The binder, an antibody Fv, covered a largely hydrophobic helix and the patches on either side of it on the EIIB type-2 domain of the fructose-specific PTS EIIB'BC component from Vibrio cholerae.

Target: MKIAIVTACPSGVANSIIAAGLLQQASKTLGWEAYIECHSTVIAGHTLSEEEINKADLVILAANGKIDMQRFVGKKVYQSPITACTSDPVGYLKQAAE

Starting Fv: VH: QVQLQQSGPRLVRPSQTLSLTCAISGDSITSSNVPWNWIRQSPSRGLEWLGYTFYAGRWNNDYAVSVKSRITVNPDTSRNQFTLQLNSVTPEDTALYYCARLYFTEPLDYWGQGTLVTVSS VL: QSALTQPASVSGSPGQSITISCTGTSSQEISLYGISWYQQHPDKAPKVLLYYVRGRDSGVSSRFSGSKSGNTASLTISGLQAEDQADYHCSSFGGGLQTVFGGGTKLTVL

Co-folded model of the target and the binder:
């Protein structure tokens, strides 16, 4: 399975990085291919390319605050607060894929 | 395979500047969003993060409060290396110095071999 | 996260399980999911064992496992072996991308 992931937390730079790390780890456990865009006040993260978005079977938005949805039109999108993925990242990804 | 190779003097006199170099192979210092760190270790303070530099559209630096007035970490893109410069050293700066890569999916995944720096008169 | 507290030393016998704790003071529970663990043998640089609580670095034995409860992350070593005798450090993020280390734990294998 191929997934595109966006993490973002306006109030805590490390929170988006931690969430990205947890979801990358969980994707690896599931044998999924993950493309990751991580936003913080310190990191100008990799922006998901149009090709990466088009390849993805699922888009994950683990983010606080507003995310521009225009580039995800037509994609299956799972959106949650950033904290939803922390305690059970594998279970979170499985639920998102249902 | 990423490797970090350190170099620099092992003895520095008080009030002088400590300068160390970390050469990178198997990766680029301009790899986007990859902080390149300096960390030191002493019996009294254990592991102590000192600072980093990284490229993310521009160079970004941050330093530990304890050394912020005396430290500079600089990239050298032409040689694929980065340096630590610590000014006005005292014997309390005697430590084993490491460089390390912070990779977001595996923090501090590669370390240099370490350089024991003694500050004494 | 401003400080991480580890016990100064832990000991165990071969074949036993031991646990090393790393306790933070952060009010936000998500910050403790940034906890990573490093093994350091004498005269060697630290080497990453676990990242983000329970992720295991490639080639690290499954005898090393991680968990978290409240403000405390734990490294557990099962089937303790002589070569596990080393210093163990936890880390997390402080302000920004700063790294905060615990004080370190010396593991002695009796």

The helix ran roughly from Ala14 to Thr29, flanked by the Val42–His46 loop and the Thr86–Val90 stretch. Numbering is sequential along each chain, and residues without a heavy-chain or light-chain label are the target's. The structures were computed, so every binding effect is a prediction rather than a measurement.

## Variant 1

Light-chain I30A trimmed an isoleucine that lay against Asn15 and Thr86. Once it was adopted, the Fv was predicted to bind as before. The alanine only grazed Ile18, but new heavy-chain contacts with Ile43 through Gly45 may have compensated. The starting Fv remained the parent.

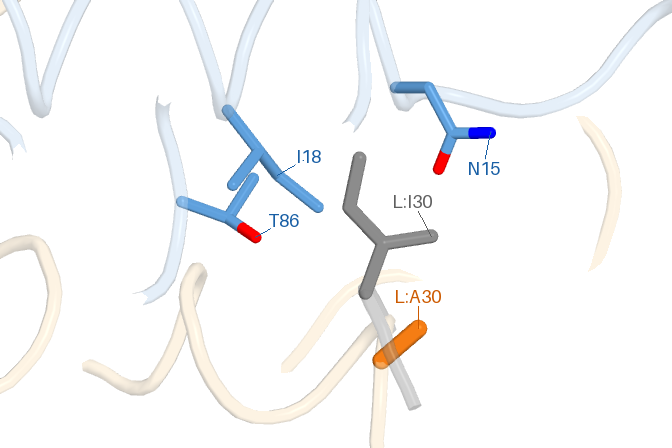
Light-chain I30A beside Asn15, Ile18 and Thr86, with the old side chain gray, the new one orange and target residues blue. The close-ups each come from a single predicted structure, whose polar contacts are dashed; a bond that most other predictions lack is treated as absent in the text.

## Variant 2

Heavy-chain P35L came with light-chain G34A and G55F. The proline had no steady contact, the first glycine brushed Ile18, and the second made a backbone hydrogen bond to Gln25. With these installed, the Fv proved a far superior binder in the model and became the parent.

The phenylalanine covered Gln25, Ala26, Pro89 and Val90, the alanine met Ile18, and the leucine just reached Ile43. Burying the ring probably helped, though no mutation was tested alone.

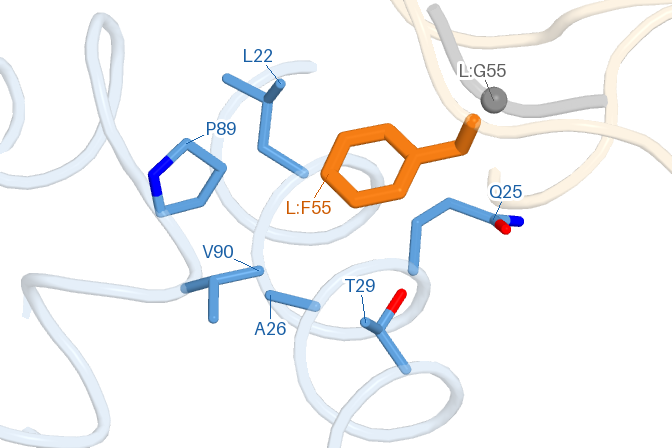
Light-chain G55F among Gln25, Ala26, Pro89 and Val90.

## Variant 3

Heavy-chain F104I and L108I accompanied light-chain I30L. The phenylalanine had touched Ile17, Ala20 and Ile43, the leucine nothing consistently, and the isoleucine Asn15, Ile18 and Thr86. Carrying all three, the Fv was expected to attach about as firmly, and the parent stayed. Heavy-chain Ile104 let go of Ala20 while light-chain Leu30 added Ile82, plausibly an even hydrophobic trade.

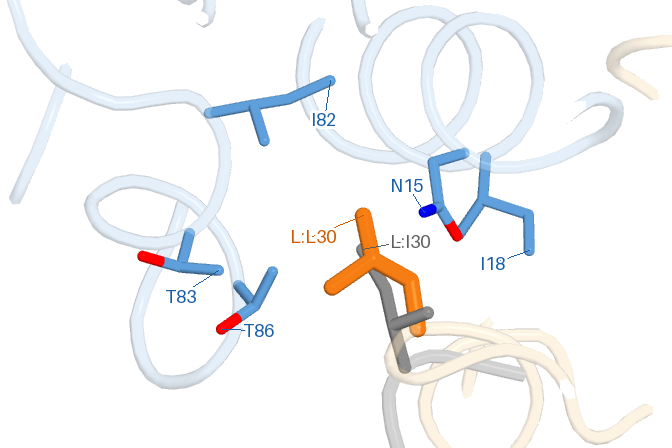
Light-chain I30L with Asn15, Ile18, Ile82 and Thr86.

## Variant 4

Heavy-chain A56S added a hydroxyl to a side chain resting on Ala44. The change seemed to hurt predicted binding and was dropped. The serine hydrogen-bonded to the Ala44 backbone, while heavy-chain Phe104 and Thr105 shifted partners. These contacts did not clearly explain the loss.

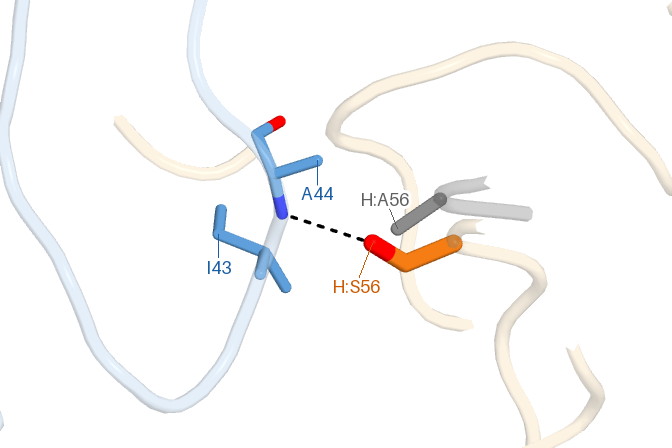
Heavy-chain A56S beside Ile43 and Ala44.

## Variant 5

Light-chain R54L removed an arginine that skimmed Asp88 and Pro89. Once it was introduced, the modelled interaction persisted essentially unaltered, and the parent was kept. The leucine found no lasting partner, suggesting that this peripheral position contributed little.

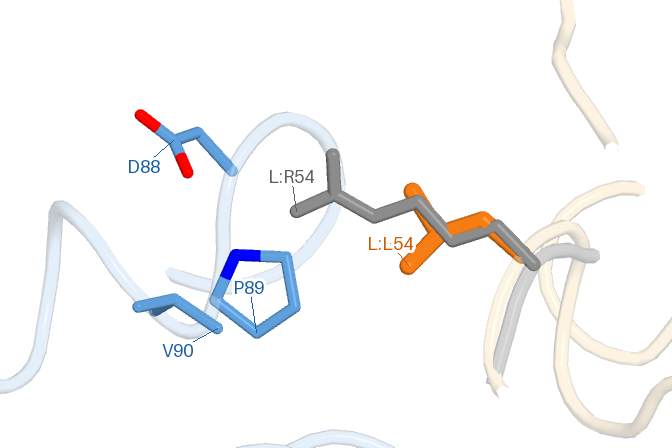
Light-chain R54L near Asp88, Pro89 and Val90.

## Variant 6

Heavy-chain F104Y and E106S joined light-chain F93Y. The heavy-chain phenylalanine had contacted Ile17, Ala20 and Ile43, the glutamate had formed a salt bridge with Lys28, and the light-chain phenylalanine had leaned on Ile18. With the set in place, the Fv was predicted to bind much as before, so the parent stood.

Both tyrosines preserved the packing, while the serine only brushed Gln25. The salt bridge may have been worth little, as is common where water competes for the charges.

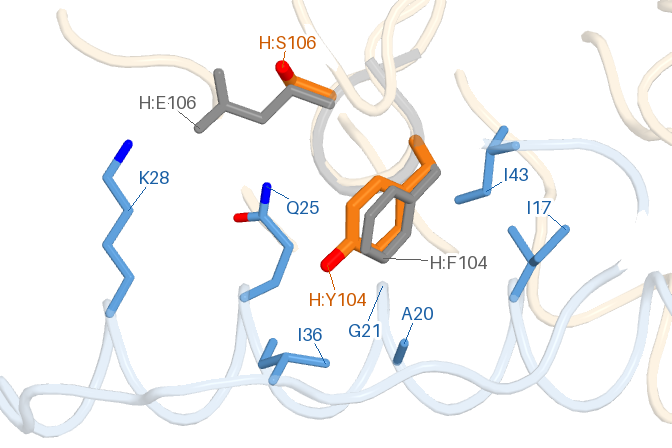
Heavy-chain F104Y and E106S with Ile17, Ala20, Gln25, Lys28 and Ile43.

## Variant 7

Heavy-chain N33T was combined with light-chain Y51Q and G96F. The old contacts were all glancing: the asparagine with Ile43 through His46, the tyrosine with Gln25, and the glycine with Val13 and Ala14. With these installed, the Fv was computed to be an equivalent binder and was not carried forward.

The glutamine hydrogen-bonded to Gln25, the phenylalanine settled on Val13 and Val42, and the threonine grazed Ile43. Heavy-chain contacts lost elsewhere may have offset the gains.

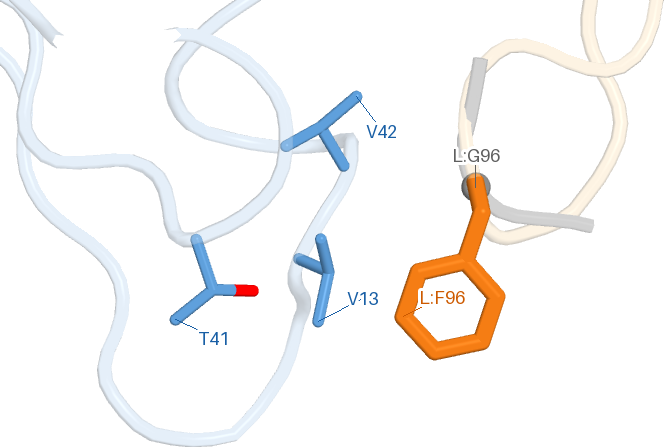
Light-chain G96F beside Val13, Thr41 and Val42.

## Variant 8

Heavy-chain N33Y and F104I came with light-chain A34G. The asparagine had skirted Ile43 through His46, the phenylalanine had met Ile17, Ala20 and Ile43, and the alanine had sat on Ile18. Carrying these, the Fv was predicted to attach slightly more firmly, and it became the parent.

The tyrosine hydrogen-bonded to the backbones of Cys38 and His46 and lay against both, as well as Ile43 and Gly45. The isoleucine touched Ile17 and Cys38, and the glycine kept only faint contact with Ile18. A ring bearing a hydroxyl seemed suited to this mix of nonpolar surface and exposed backbone, but its share was not isolated.

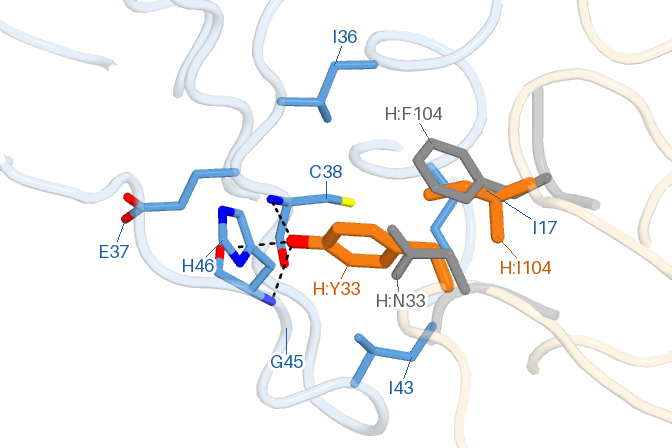
Heavy-chain N33Y and F104I among Ile17, Cys38, Ile43, Gly45 and His46.

## Variant 9

Heavy-chain Y33L replaced that tyrosine, alongside heavy-chain F54R and light-chain L97Y. The old phenylalanine and leucine had both covered Val42 and Ile43, with the leucine also reaching Ile17. The changes seemed to hurt computed binding and were set aside.

Heavy-chain Leu33 met Ile36, Gly45 and His46 without hydrogen bonds. The arginine bonded to the Ile43 backbone, and light-chain Tyr97 bonded to Ser40 while keeping Ile17 and Val42. The new polar contacts apparently did not repay the lost bonds and packing.

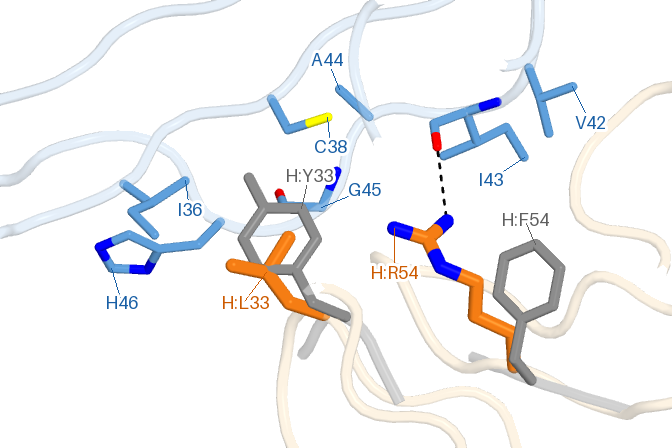
Heavy-chain Y33L and F54R with Ile36, Cys38, Val42, Ile43 and His46.

## Variant 10

Light-chain Y33L, Y51Q and Y52M removed three tyrosines. The first had lain on Thr86 and Ser87, the second on Gln25, and the third on Ile18, Gly21 and Leu22. Once they were introduced, the predicted interaction weakened sharply, and the parent was retained.

The Fv could not be placed reliably, so no new contacts could be read. Light-chain Y51Q had been tolerated in variant 7, which cast suspicion on the other two.

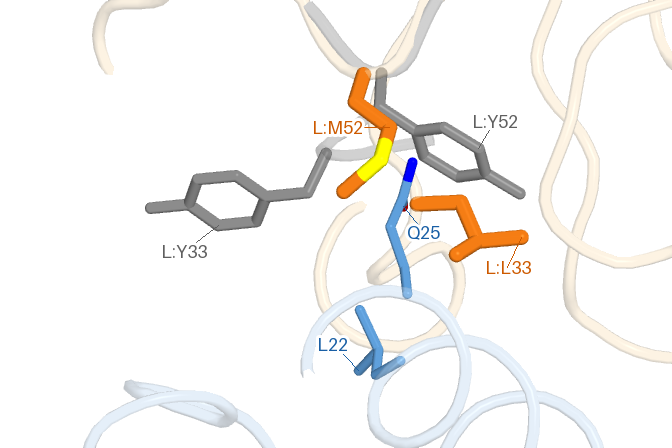
Light-chain Y52M and Y33L near Leu22 and Gln25, with the parent superposed on the variant's pose.

## Variant 11

Heavy-chain A56Y put a large ring where alanine now scarcely reached Ala44. Once it was made, the Fv was predicted to bind far more loosely, and the parent stayed. The tyrosine contacted Ile17, Cys38 and Ile43 through Gly45, but the Fv sat differently on the target. The original arrangement probably had no room for it.

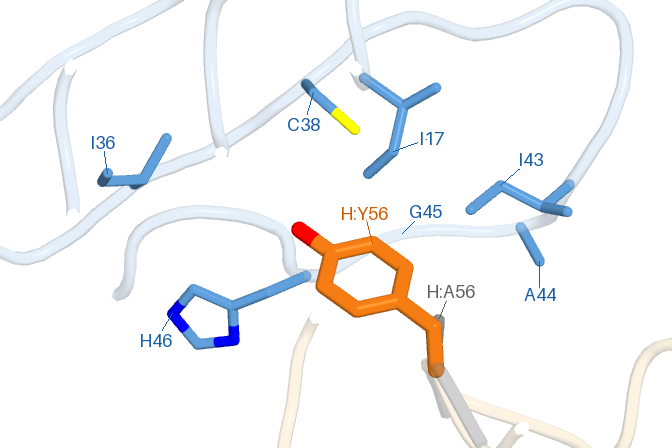
Heavy-chain A56Y among Ile17, Cys38, Ile43, Ala44 and Gly45, with the parent overlaid on the variant's pose.

## Variant 12

Heavy-chain A56S was made again, now where the alanine only grazed Ala44. With it installed, the Fv proved a superior binder in the model and became the parent.

The serine hydrogen-bonded to the Ala44 backbone as in variant 4, but this time no other contacts were gained or lost. The mutations from variant 8 may have let the bond form without a cost elsewhere.

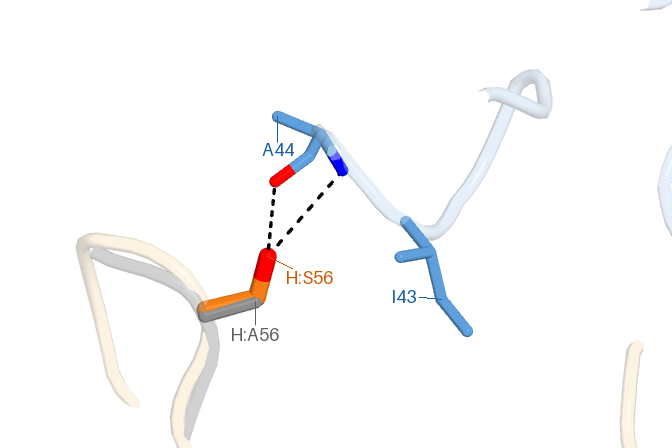
Heavy-chain A56S next to Ile43 and Ala44.

## Variant 13

Heavy-chain T105N accompanied light-chain G96R and L97F. The threonine had touched Gly21 and Gln24 and made a backbone hydrogen bond to Gln25. The glycine had brushed Val13 and Ala14, and the leucine had nestled among Val13, Ile17, Val42 and Ile43. Carrying these, the Fv was expected to attach much less firmly, and they were dropped.

The asparagine kept the threonine's contacts and added a bond to Gln24, but the arginine merely skimmed Val42 and the phenylalanine held only Ile17. Heavy-chain Tyr33 also lost Cys38. Disruption of the hydrophobic cluster was a likely cause.

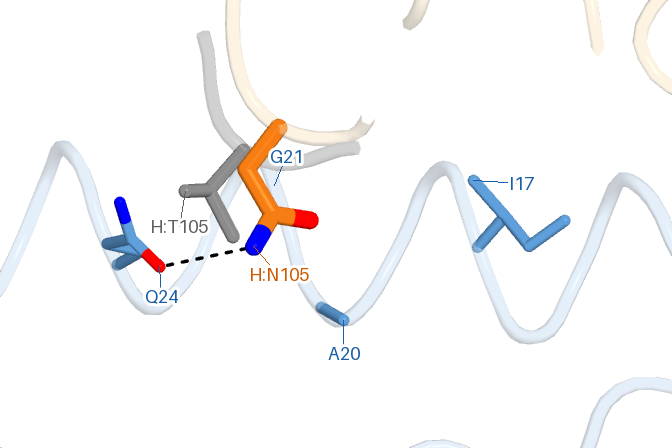
Heavy-chain T105N with Ile17, Ala20, Gly21 and Gln24.

## Variant 14

Heavy-chain F54M and I104Y joined light-chain Y52T. The phenylalanine had covered Val42 and Ile43, the isoleucine Ile17 and Cys38, and the tyrosine Ile18 and Gly21. The changes seemed to hurt predicted binding badly, and the parent was kept.

No trustworthy pose emerged. This variant and variant 10 both lacked light-chain Tyr52, suggesting, without proving, that its ring helped seat the Fv on the helix.

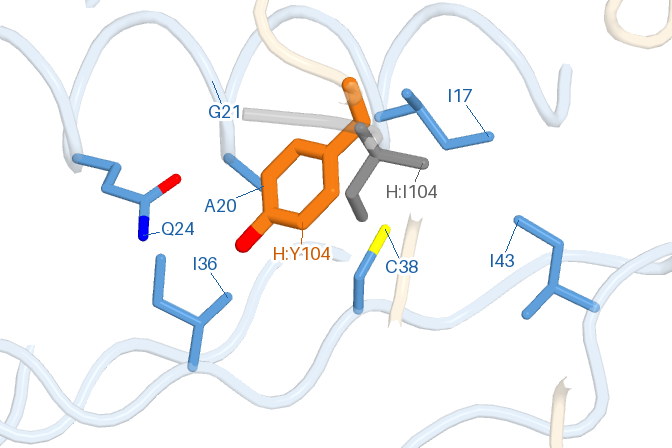
Heavy-chain I104Y near Ile17, Ala20, Cys38 and Ile43.

## Variant 15

Heavy-chain Y33E and T105F came with light-chain G96T. The tyrosine had bridged Cys38 and His46, the threonine had engaged Gly21, Gln24 and Gln25, and the glycine had grazed Val13 and Ala14. Once these were introduced, the modelled interaction weakened greatly, leaving the parent in place.

The Fv docked differently, with the glutamate on Asn15, the phenylalanine on Val42 and the new threonine at Gln24 and Gln25. Losing the ring while adding bulk against the helix may have made the old pose untenable.

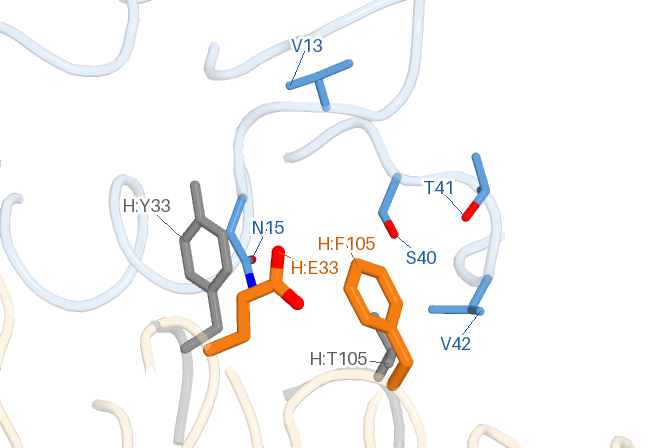
Heavy-chain Y33E and T105F near Val13, Asn15 and Val42, with the parent superposed on the variant's pose.

## Variant 16

Light-chain Y33S removed a ring lying across Leu22, Thr86 and Ser87. With it in place, the Fv was predicted to bind about as before, and the parent stayed. The serine only brushed Ile18, Leu22 and Thr86, and light-chain Ile30 lost Asn15 and Thr86. This edge apparently mattered little, which pointed further toward light-chain Y52M in variant 10.

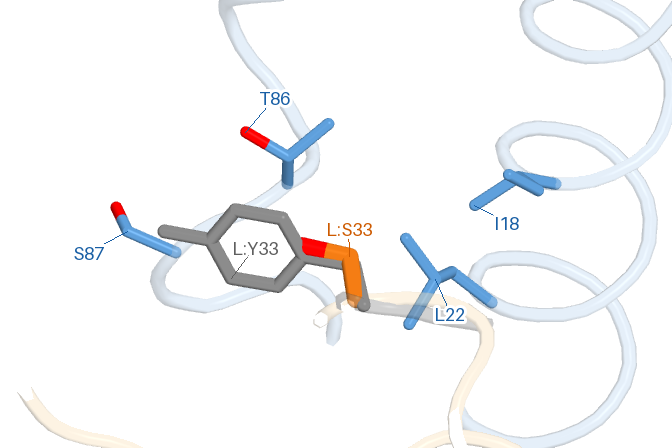
Light-chain Y33S with Ile18, Leu22, Thr86 and Ser87.

## Variant 17

Light-chain G34L enlarged a glycine that just reached Ile18. With it installed, the Fv was computed to be a far inferior binder, and it was not kept.

The leucine pressed on Ile18, but heavy-chain Phe54 lost Val42 and Ile43. Since an earlier parent had accommodated alanine here, leucine was probably large enough to lever the interface out of register.

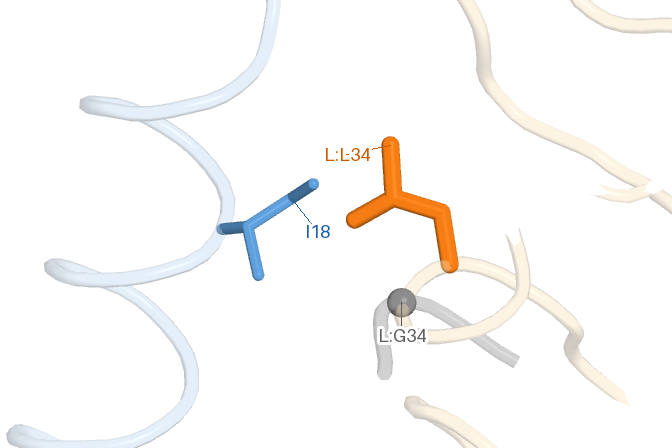
Light-chain G34L beside Ile18.

## The final design

Variant 12 was the best overall, with a confidently modelled interface and far better predicted binding than the start. It carried heavy-chain N33Y, P35L, A56S and F104I, and light-chain G55F.

Final Fv: VH: QVQLQQSGPRLVRPSQTLSLTCAISGDSITSSYVLWNWIRQSPSRGLEWLGYTFYSGRWNNDYAVSVKSRITVNPDTSRNQFTLQLNSVTPEDTALYYCARLYITEPLDYWGQGTLVTVSS VL: QSALTQPASVSGSPGQSITISCTGTSSQEISLYGISWYQQHPDKAPKVLLYYVRFRDSGVSSRFSGSKSGNTASLTISGLQAEDQADYHCSSFGGGLQTVFGGGTKLTVL

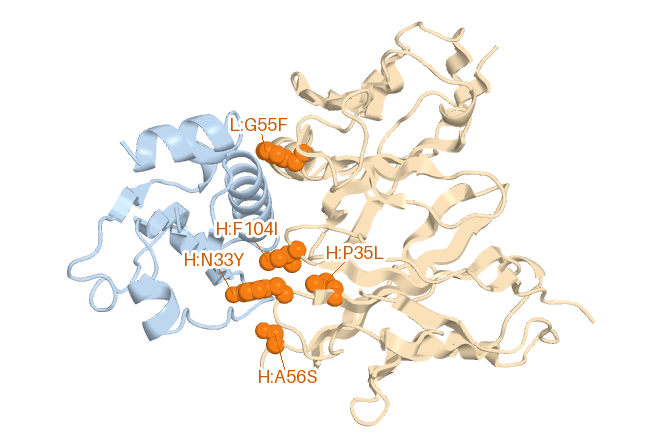
The final complex, with the target pale blue, the Fv pale orange and side chains differing from the start as orange spheres.

Along the helix, the predictions favored aromatic rings: light-chain Tyr52 over Ile18 and Gly21, and light-chain Phe55 spanning Gln25, Ala26 and Pro89. At the loop, they favored hydrophobic heavy-chain Phe54 and light-chain Leu97 around Val42 and Ile43, with heavy-chain Tyr33 and Ser56 hydrogen-bonding to the target's backbone. Only the serine was tested alone, and its benefit depended on the parent.

Heavy-chain position 104 accepted isoleucine or phenylalanine against Ile17. Light-chain positions 30, 33 and 54 were forgiving, and the salt bridge to Lys28 appeared dispensable. The predictions disfavored bulk at light-chain position 34 and heavy-chain position 56, along with combinations that removed light-chain Tyr52 or brought charged side chains to the hydrophobic loop.